# Fitting a nanobody to a histidine kinase surface

This site on a betaproteobacterial histidine kinase mixes acidic, basic and nonpolar side chains across helices and loops. A binder must cover the nonpolar ones while compensating any charged group that it takes out of water.

Target: MLVAGIMKRSVITINPLATVREALMMMKERGVKSLVVEKRHSGDAYGLIAYRDVARAVIADDGDIDLLNVYDIAQKPALQVSQHLEVRYLARLMIQYAVKSVLVIDNNDLQGFVSDTDVVGSLIERAAKET

Starting nanobody: EVQLVESGGGLVQPGGSLTLSCAASGSSISNYNLAWYRQAPGKKRELVAGIDAEGHTYYMDSVKGRFTISRDNAKNSVYLQMNSLRAEDTAVYYCAALNPLRGYYYYWGQGTLVTVSS

The predicted pose of the binder on its target:
Amino acid sequence: MLVAGIMKRSVITINPLATVREALMMMKERGVKSLVVEKRHSGDAYGLIAYRDVARAVIADDGDIDLLNVYDIAQKPALQVSQHLEVRYLARLMIQYAVKSVLVIDNNDLQGFVSDTDVVGSLIERAAKET
Amino acid sequence: EVQLVESGGGLVQPGGSLTLSCAASGSSISNYNLAWYRQAPGKKRELVAGIDAEGHTYYMDSVKGRFTISRDNAKNSVYLQMNSLRAEDTAVYYCAALNPLRGYYYYWGQGTLVTVSS
Repeated sequence: MLVAGIMKRSVITINPLATVREALMMMKERGVKSLVVEKRHSGDAYGLIAYRDVARAVIADDGDIDLLNVYDIAQKPALQVSQHLEVRYLARLMIQYAVKSVLVIDNNDLQGFVSDTDVVGSLIERAAKET
Repeated sequence: EVQLVESGGGLVQPGGSLTLSCAASGSSISNYNLAWYRQAPGKKRELVAGIDAEGHTYYMDSVKGRFTISRDNAKNSVYLQMNSLRAEDTAVYYCAALNPLRGYYYYWGQGTLVTVSS
């Protein structure tokens, strides 16, 4: 089973200079819990900003959502894998690096996004079919 | 807690250059994200350029290619090199610092005025 078979292909991007308020509004409007942070240039890394990152910065640490920028709180680099990687190795990497989400990138192109719930969901789906 | 003091502002003609400096005291800036903001009369304070603790730089579109942010952790300082200045760059420029290990709150300098006028 390959990453390509479980990844979400629809990902939404945000500029690293956007405010945290803009990021939250985009997550709400688009119905997503995370955004991919755009590269500054072709040699740059993608980042990731999720509700968890915002909750830590704003709620736990009293950050101002109008003054904080996406680049202040985003994970960068976001961990990334090929869509051709086997899911078992993705799962090992996610545990090893203590991450809940990973970008899928091939040929320097963003292909998708995979969360730990996607990995577990693929196992549940397989188990349901075996009954 | 970090304290920030800006310098280097002044009157300059269009097409000219200035270097803004920001000296930090009270804490080492090595773990800080550093930024320059500006505020023109009647406008909101806006991010001009940022440099994070790992050295990644960020620029607003209107200043890309003209402004360069840099940091010198040994001198506890951050700089903004401003080239090809335009009238719309006229503003009070503020140095800002954030240490995510201590909370997501910006510390601000008092500001330095840059006036671009013929």

Numbering is sequential along each chain, with no antibody scheme. Initially, the binder's CDR2 lies against target Pro16, Leu17, Arg40 and Tyr71, while CDR3 meets target Ala57, Asp61, Leu67, Leu68, Asp72 and Ile73. Each design edits the template, meaning the best variant so far. All structures and binding changes are computed predictions, not measurements.

## Y59F

Problem: Is Y59F bad news for binding?

Solution: No, the prediction is neutral, and the template stays. Either ring at this CDR2 position only grazes target Leu17, so the hydroxyl seems dispensable.

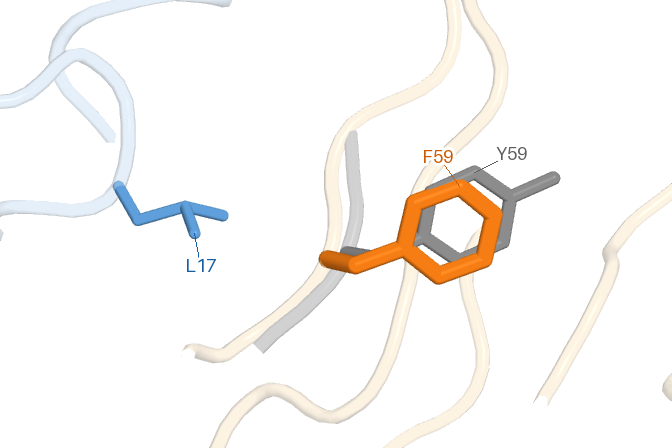
Y59F beside target Leu17, with the old side chain gray, the new one orange and the target blue. Only one of the repeated predictions is pictured each time, with dashes for its possible hydrogen bonds; the discussion ignores those that don't recur across predictions.

## T57E

Problem: Keep, cut or indifferent: what is the call on T57E?

Solution: Keep; predicted binding improves, and Glu57 joins the template. This CDR2 position hydrogen-bonds to target Arg40 through its backbone both before and after, while binder His56 gains contact with target Lys76. Negative charge may suit this basic patch, although no salt bridge appears.

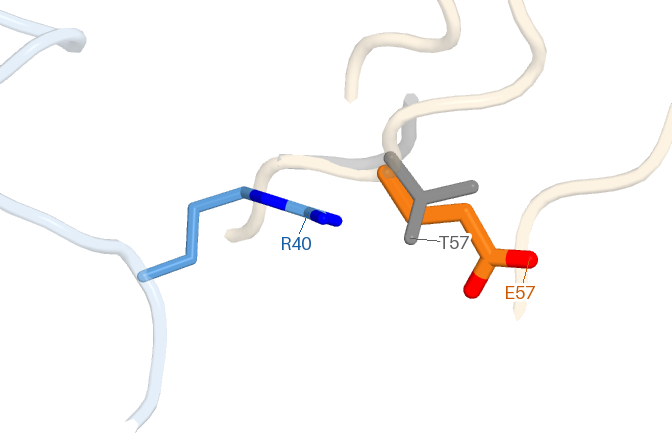
T57E beside target Arg40.

## Y106F

Problem: Is Y106F affinity-enhancing, affinity-reducing or affinity-neutral?

Solution: Affinity-neutral, as modelled, so the template retains Tyr106. This CDR3 residue loses its hydrogen bond to target Asp72 but rests on target Leu67 as well as Leu68, which may compensate.

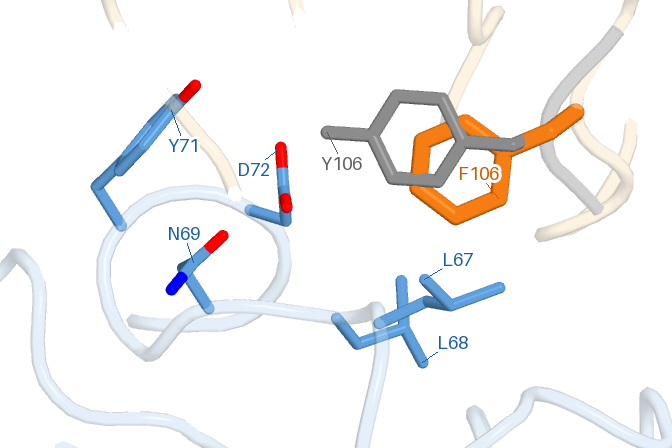
Y106F among target Leu67, Leu68 and Asp72.

## H56D

Problem: What would you expect H56D to do to binding strength?

Solution: Probably strengthen it; the design ranks higher and becomes the template. In CDR2, histidine merely lies against target Arg40 and Lys76, whereas aspartate forms salt bridges with both. These apparently outweigh repulsion from nearby target Asp44.

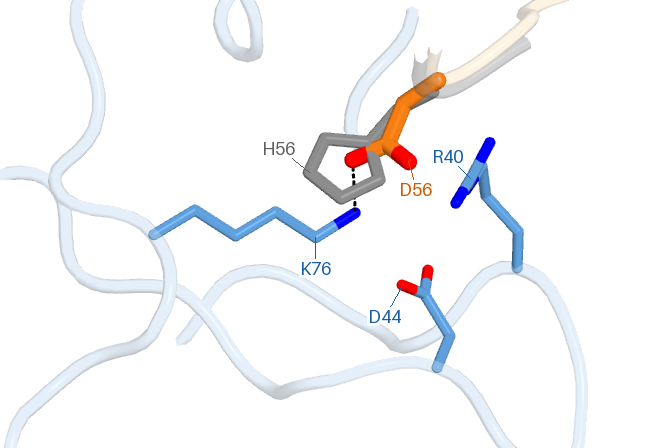
H56D with target Arg40, Asp44 and Lys76.

## G103K

Problem: How does binding shift, if at all, with G103K?

Solution: Predicted binding hardly shifts, and the template stands. The CDR3 glycine skims target Asp61, and lysine settles against it without a salt bridge. The extra contact seems worth little.

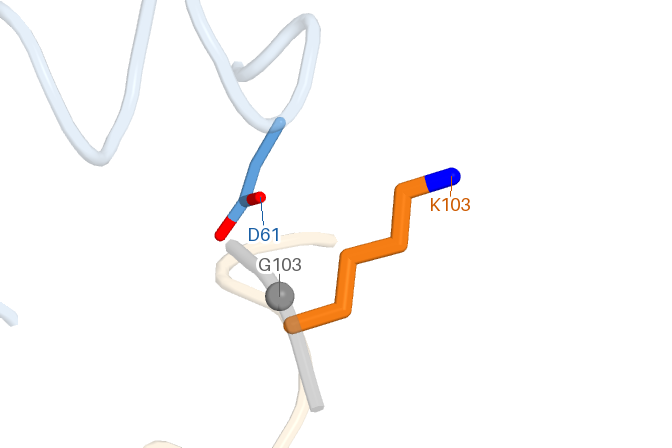
G103K beside target Asp61.

## G103R

Problem: Does G103R spell trouble for binding?

Solution: Yes, predicted binding suffers greatly, so Gly103 stays. Arginine loses glycine's faint contact with target Asp61 and finds no lasting partner. Since lysine is tolerated, charge alone cannot explain this, and the contacts leave the cause open.

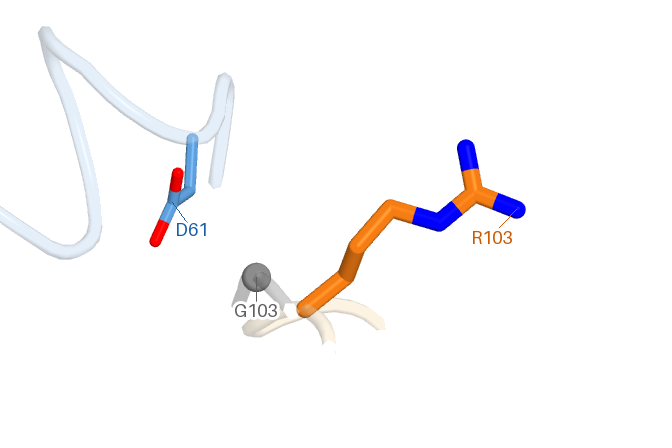
G103R with target Asp61.

## G50Y

Problem: Should G50Y be kept, cut or met with indifference?

Solution: Cut; computed binding worsens sharply. Gly50 in CDR2 lightly touches target Tyr71, and with tyrosine the binder cannot be placed reliably. There may be no room for a ring.

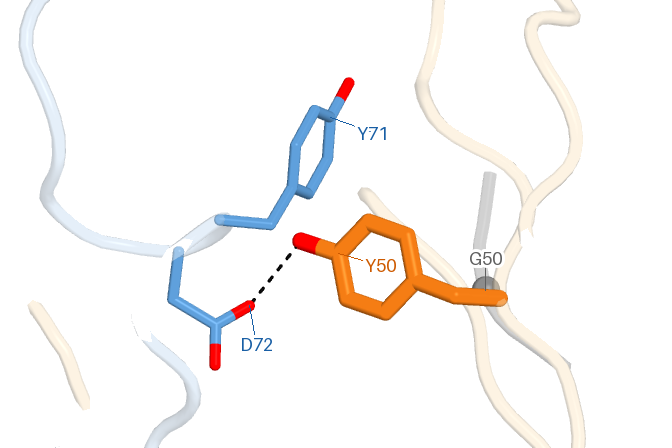
G50Y with target Tyr71 and Asp72.

## L98Q

Problem: Does L98Q enhance affinity, reduce it or leave it alone?

Solution: It greatly reduces predicted affinity and is dropped. Leu98 in CDR3 only brushes target Leu68, yet glutamine leaves the binding arrangement uncertain. Perhaps leucine supports the loop's shape.

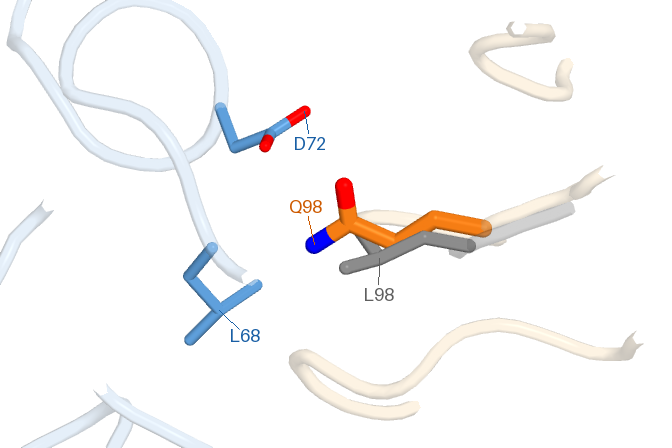
L98Q with target Leu68 and Asp72.

## Y105K

Problem: What effect, if any, should Y105K have on binding?

Solution: It is predicted to strengthen it, and Lys105 enters the template. The CDR3 tyrosine has no stable target contact, whereas lysine just reaches target Asp62. Attraction to this acidic patch is a plausible reason, though the contact is slight.

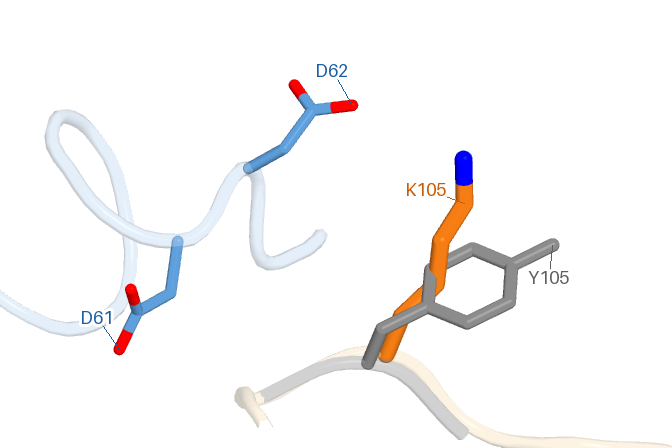
Y105K near target Asp61 and Asp62.

## Y104R

Problem: Which way, if either, does Y104R move binding?

Solution: Far downward in the prediction, so Tyr104 stays. This CDR3 ring nestles against target Ala57, Asp61, Leu68 and Ile73. Arginine gains a salt bridge to target Asp61 and a hydrogen bond to the backbone of target Asp72, but loses Leu68 and approaches the target's positive Arg56. The new bonds apparently cannot repay the lost packing and added repulsion.

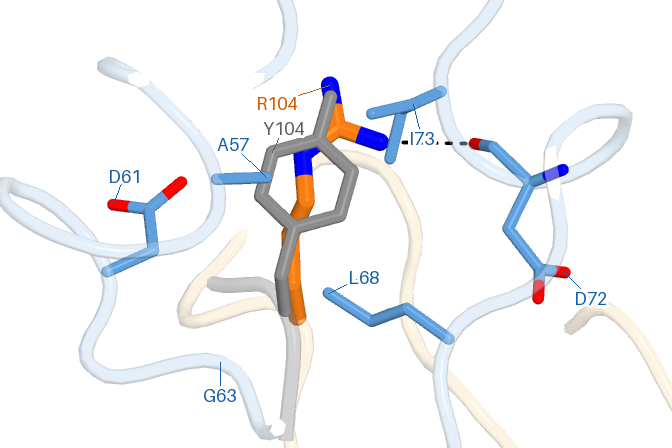
Y104R among target Ala57, Asp61, Leu68, Asp72 and Ile73.

## Y104E

Problem: Frankly, does Y104E hurt binding?

Solution: Yes, modelled binding suffers badly, and the template is unchanged. Glutamate holds none of tyrosine's contacts, and target Asp61 may repel it. With both charges faring poorly, the aromatic ring looks important.

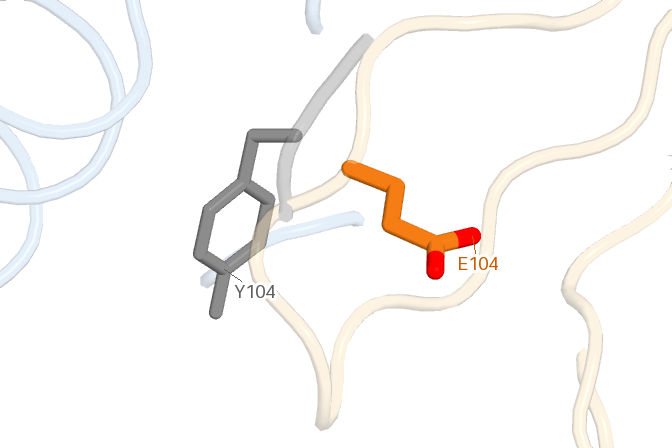
Y104E with the old binder laid onto the new pose and no target residue near enough to draw.

## L98V

Problem: What is the verdict on L98V: keep, cut or indifferent?

Solution: Cut; predicted binding falls steeply. In the current template, Leu98 presses on target Asp72, which the shorter valine scarcely reaches. Binder Tyr106 also trades its packing on Asp72 for contacts with target Leu67. Given the glutamine result, both leucine's shape and its nonpolar character probably matter.

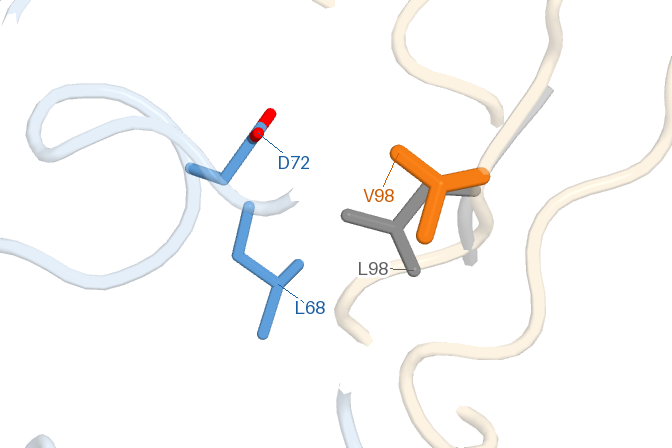
L98V with target Leu68 and Asp72.

## D56Y

Problem: How would you categorise the effect of D56Y on affinity?

Solution: Strongly affinity-reducing, by prediction, so Asp56 remains. Tyrosine leans on target Arg40 and His41 but forfeits both salt bridges. Binder Asp52 and Tyr58 gain bonds to Arg40, while other contacts vanish, including binder Glu57's backbone hydrogen bond. This supports a preference for negative charge at binder position 56.

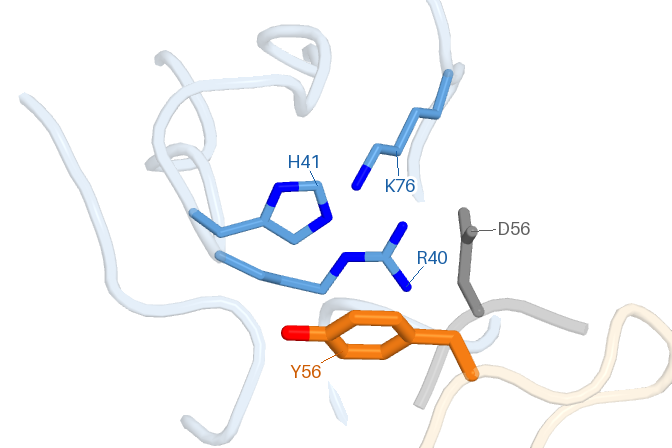
D56Y with target Arg40, His41 and Lys76.

## G50W

Problem: What is G50W likely to do to binding strength?

Solution: It is expected to weaken it severely, so Gly50 stays. Glycine sits just within reach of target Tyr71, and tryptophan, like tyrosine, yields no trustworthy placement. Crowding is again the likely cause.

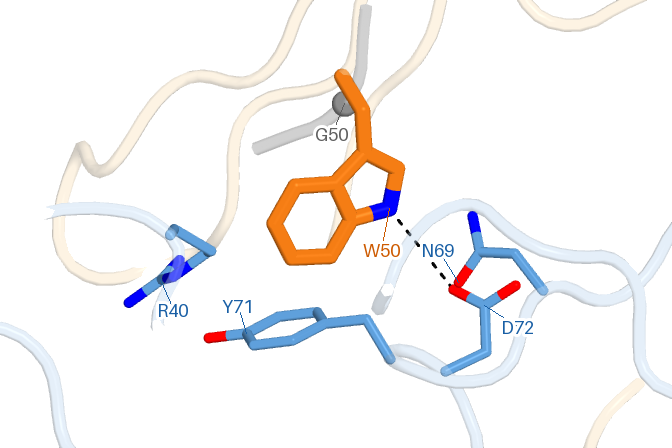
G50W with target Arg40, Asn69, Tyr71 and Asp72.

## Y106F with Asp56 and Lys105

Problem: Does binding shift when Y106F is made on the current template?

Solution: Computed binding stays about level, and Tyr106 is retained. Phenylalanine gives up packing and hydrogen bonding with target Asp72, keeps target Leu68 and adds target Leu67. The exchange again looks even.

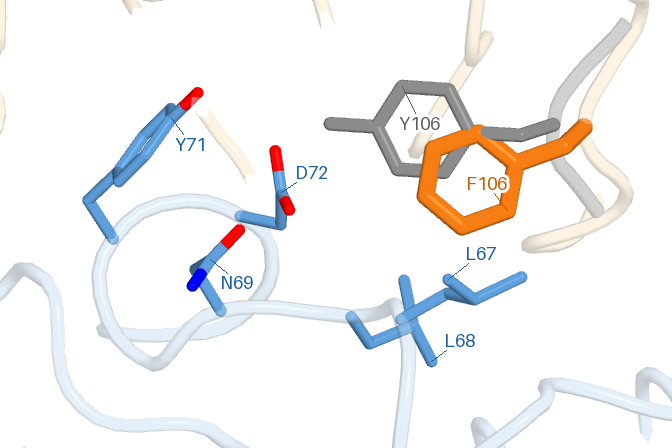
Y106F beside target Leu67, Leu68 and Asp72.

## Y58I

Problem: Is Y58I a setback for binding?

Solution: Yes, a large one in the prediction, so Tyr58 stays in CDR2. Isoleucine still meets target Pro16, Leu17, Arg40 and Tyr71 but cannot hydrogen-bond to target Lys76. Binder Asp56 also loses its bridge to Lys76, and binder Asn33 its bond to target Asp72. Tyrosine may therefore align a wider network.

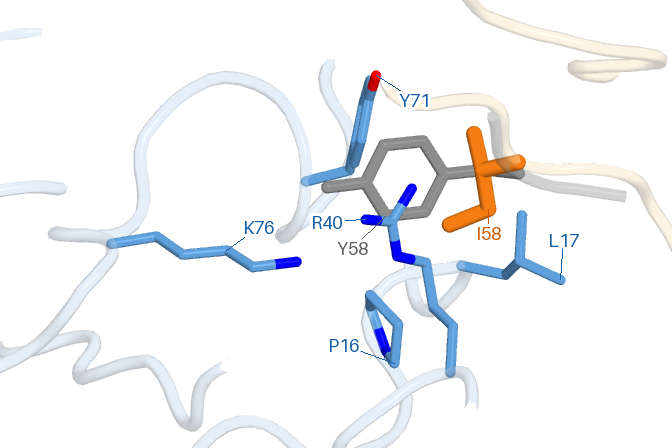
Y58I among target Pro16, Leu17, Arg40, Tyr71 and Lys76.

## K105F

Problem: Keep, cut or indifferent for K105F?

Solution: Cut; predicted binding worsens. A glancing contact with target Asp62 becomes one with target Asp61, and binder Leu98 stops packing against target Asp72. Lysine outranks both aromatic residues here, which suggests that its charge helps.

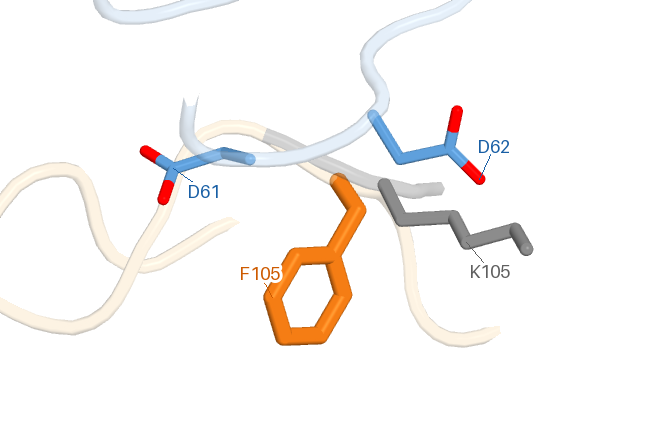
K105F near target Asp61 and Asp62.

## What this target wants

The best design carries T57E, H56D and Y105K. It ranks far above the start in predicted binding, with moderate confidence in the modelled interface.

Final nanobody: EVQLVESGGGLVQPGGSLTLSCAASGSSISNYNLAWYRQAPGKKRELVAGIDAEGDEYYMDSVKGRFTISRDNAKNSVYLQMNSLRAEDTAVYYCAALNPLRGYKYYWGQGTLVTVSS

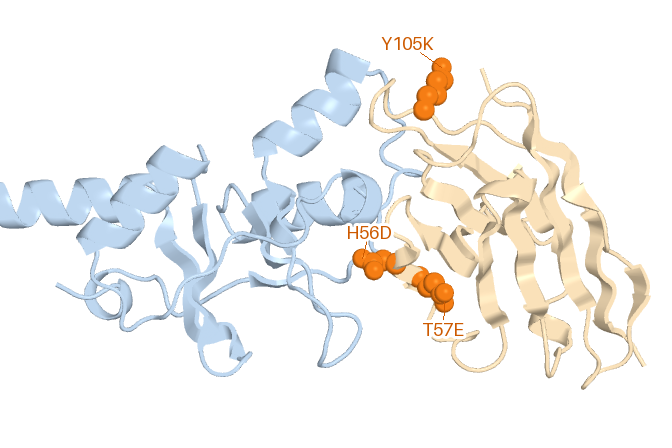
The whole complex, with the target pale blue, the binder pale orange and side chains that differ from the start as orange spheres.

The predictions favor locally matched charges: binder Asp56 and Glu57 by the target's Arg40 and Lys76 patch, and binder Lys105 near target Asp62. They also favor tyrosine at binder positions 58 and 104, where each ring spans several target residues, and leucine at 98. Position 106 accepts tyrosine or phenylalanine. Binder Asn33 and Tyr37 supply hydrogen bonds, and binder Leu47 and Trp108 add packing, though no edit tests them.

On the binder, the predictions argue against large rings at 50, tyrosine at 56, isoleucine at 58, glutamine or valine at 98, arginine at 103, either charge at 104 and aromatics at 105.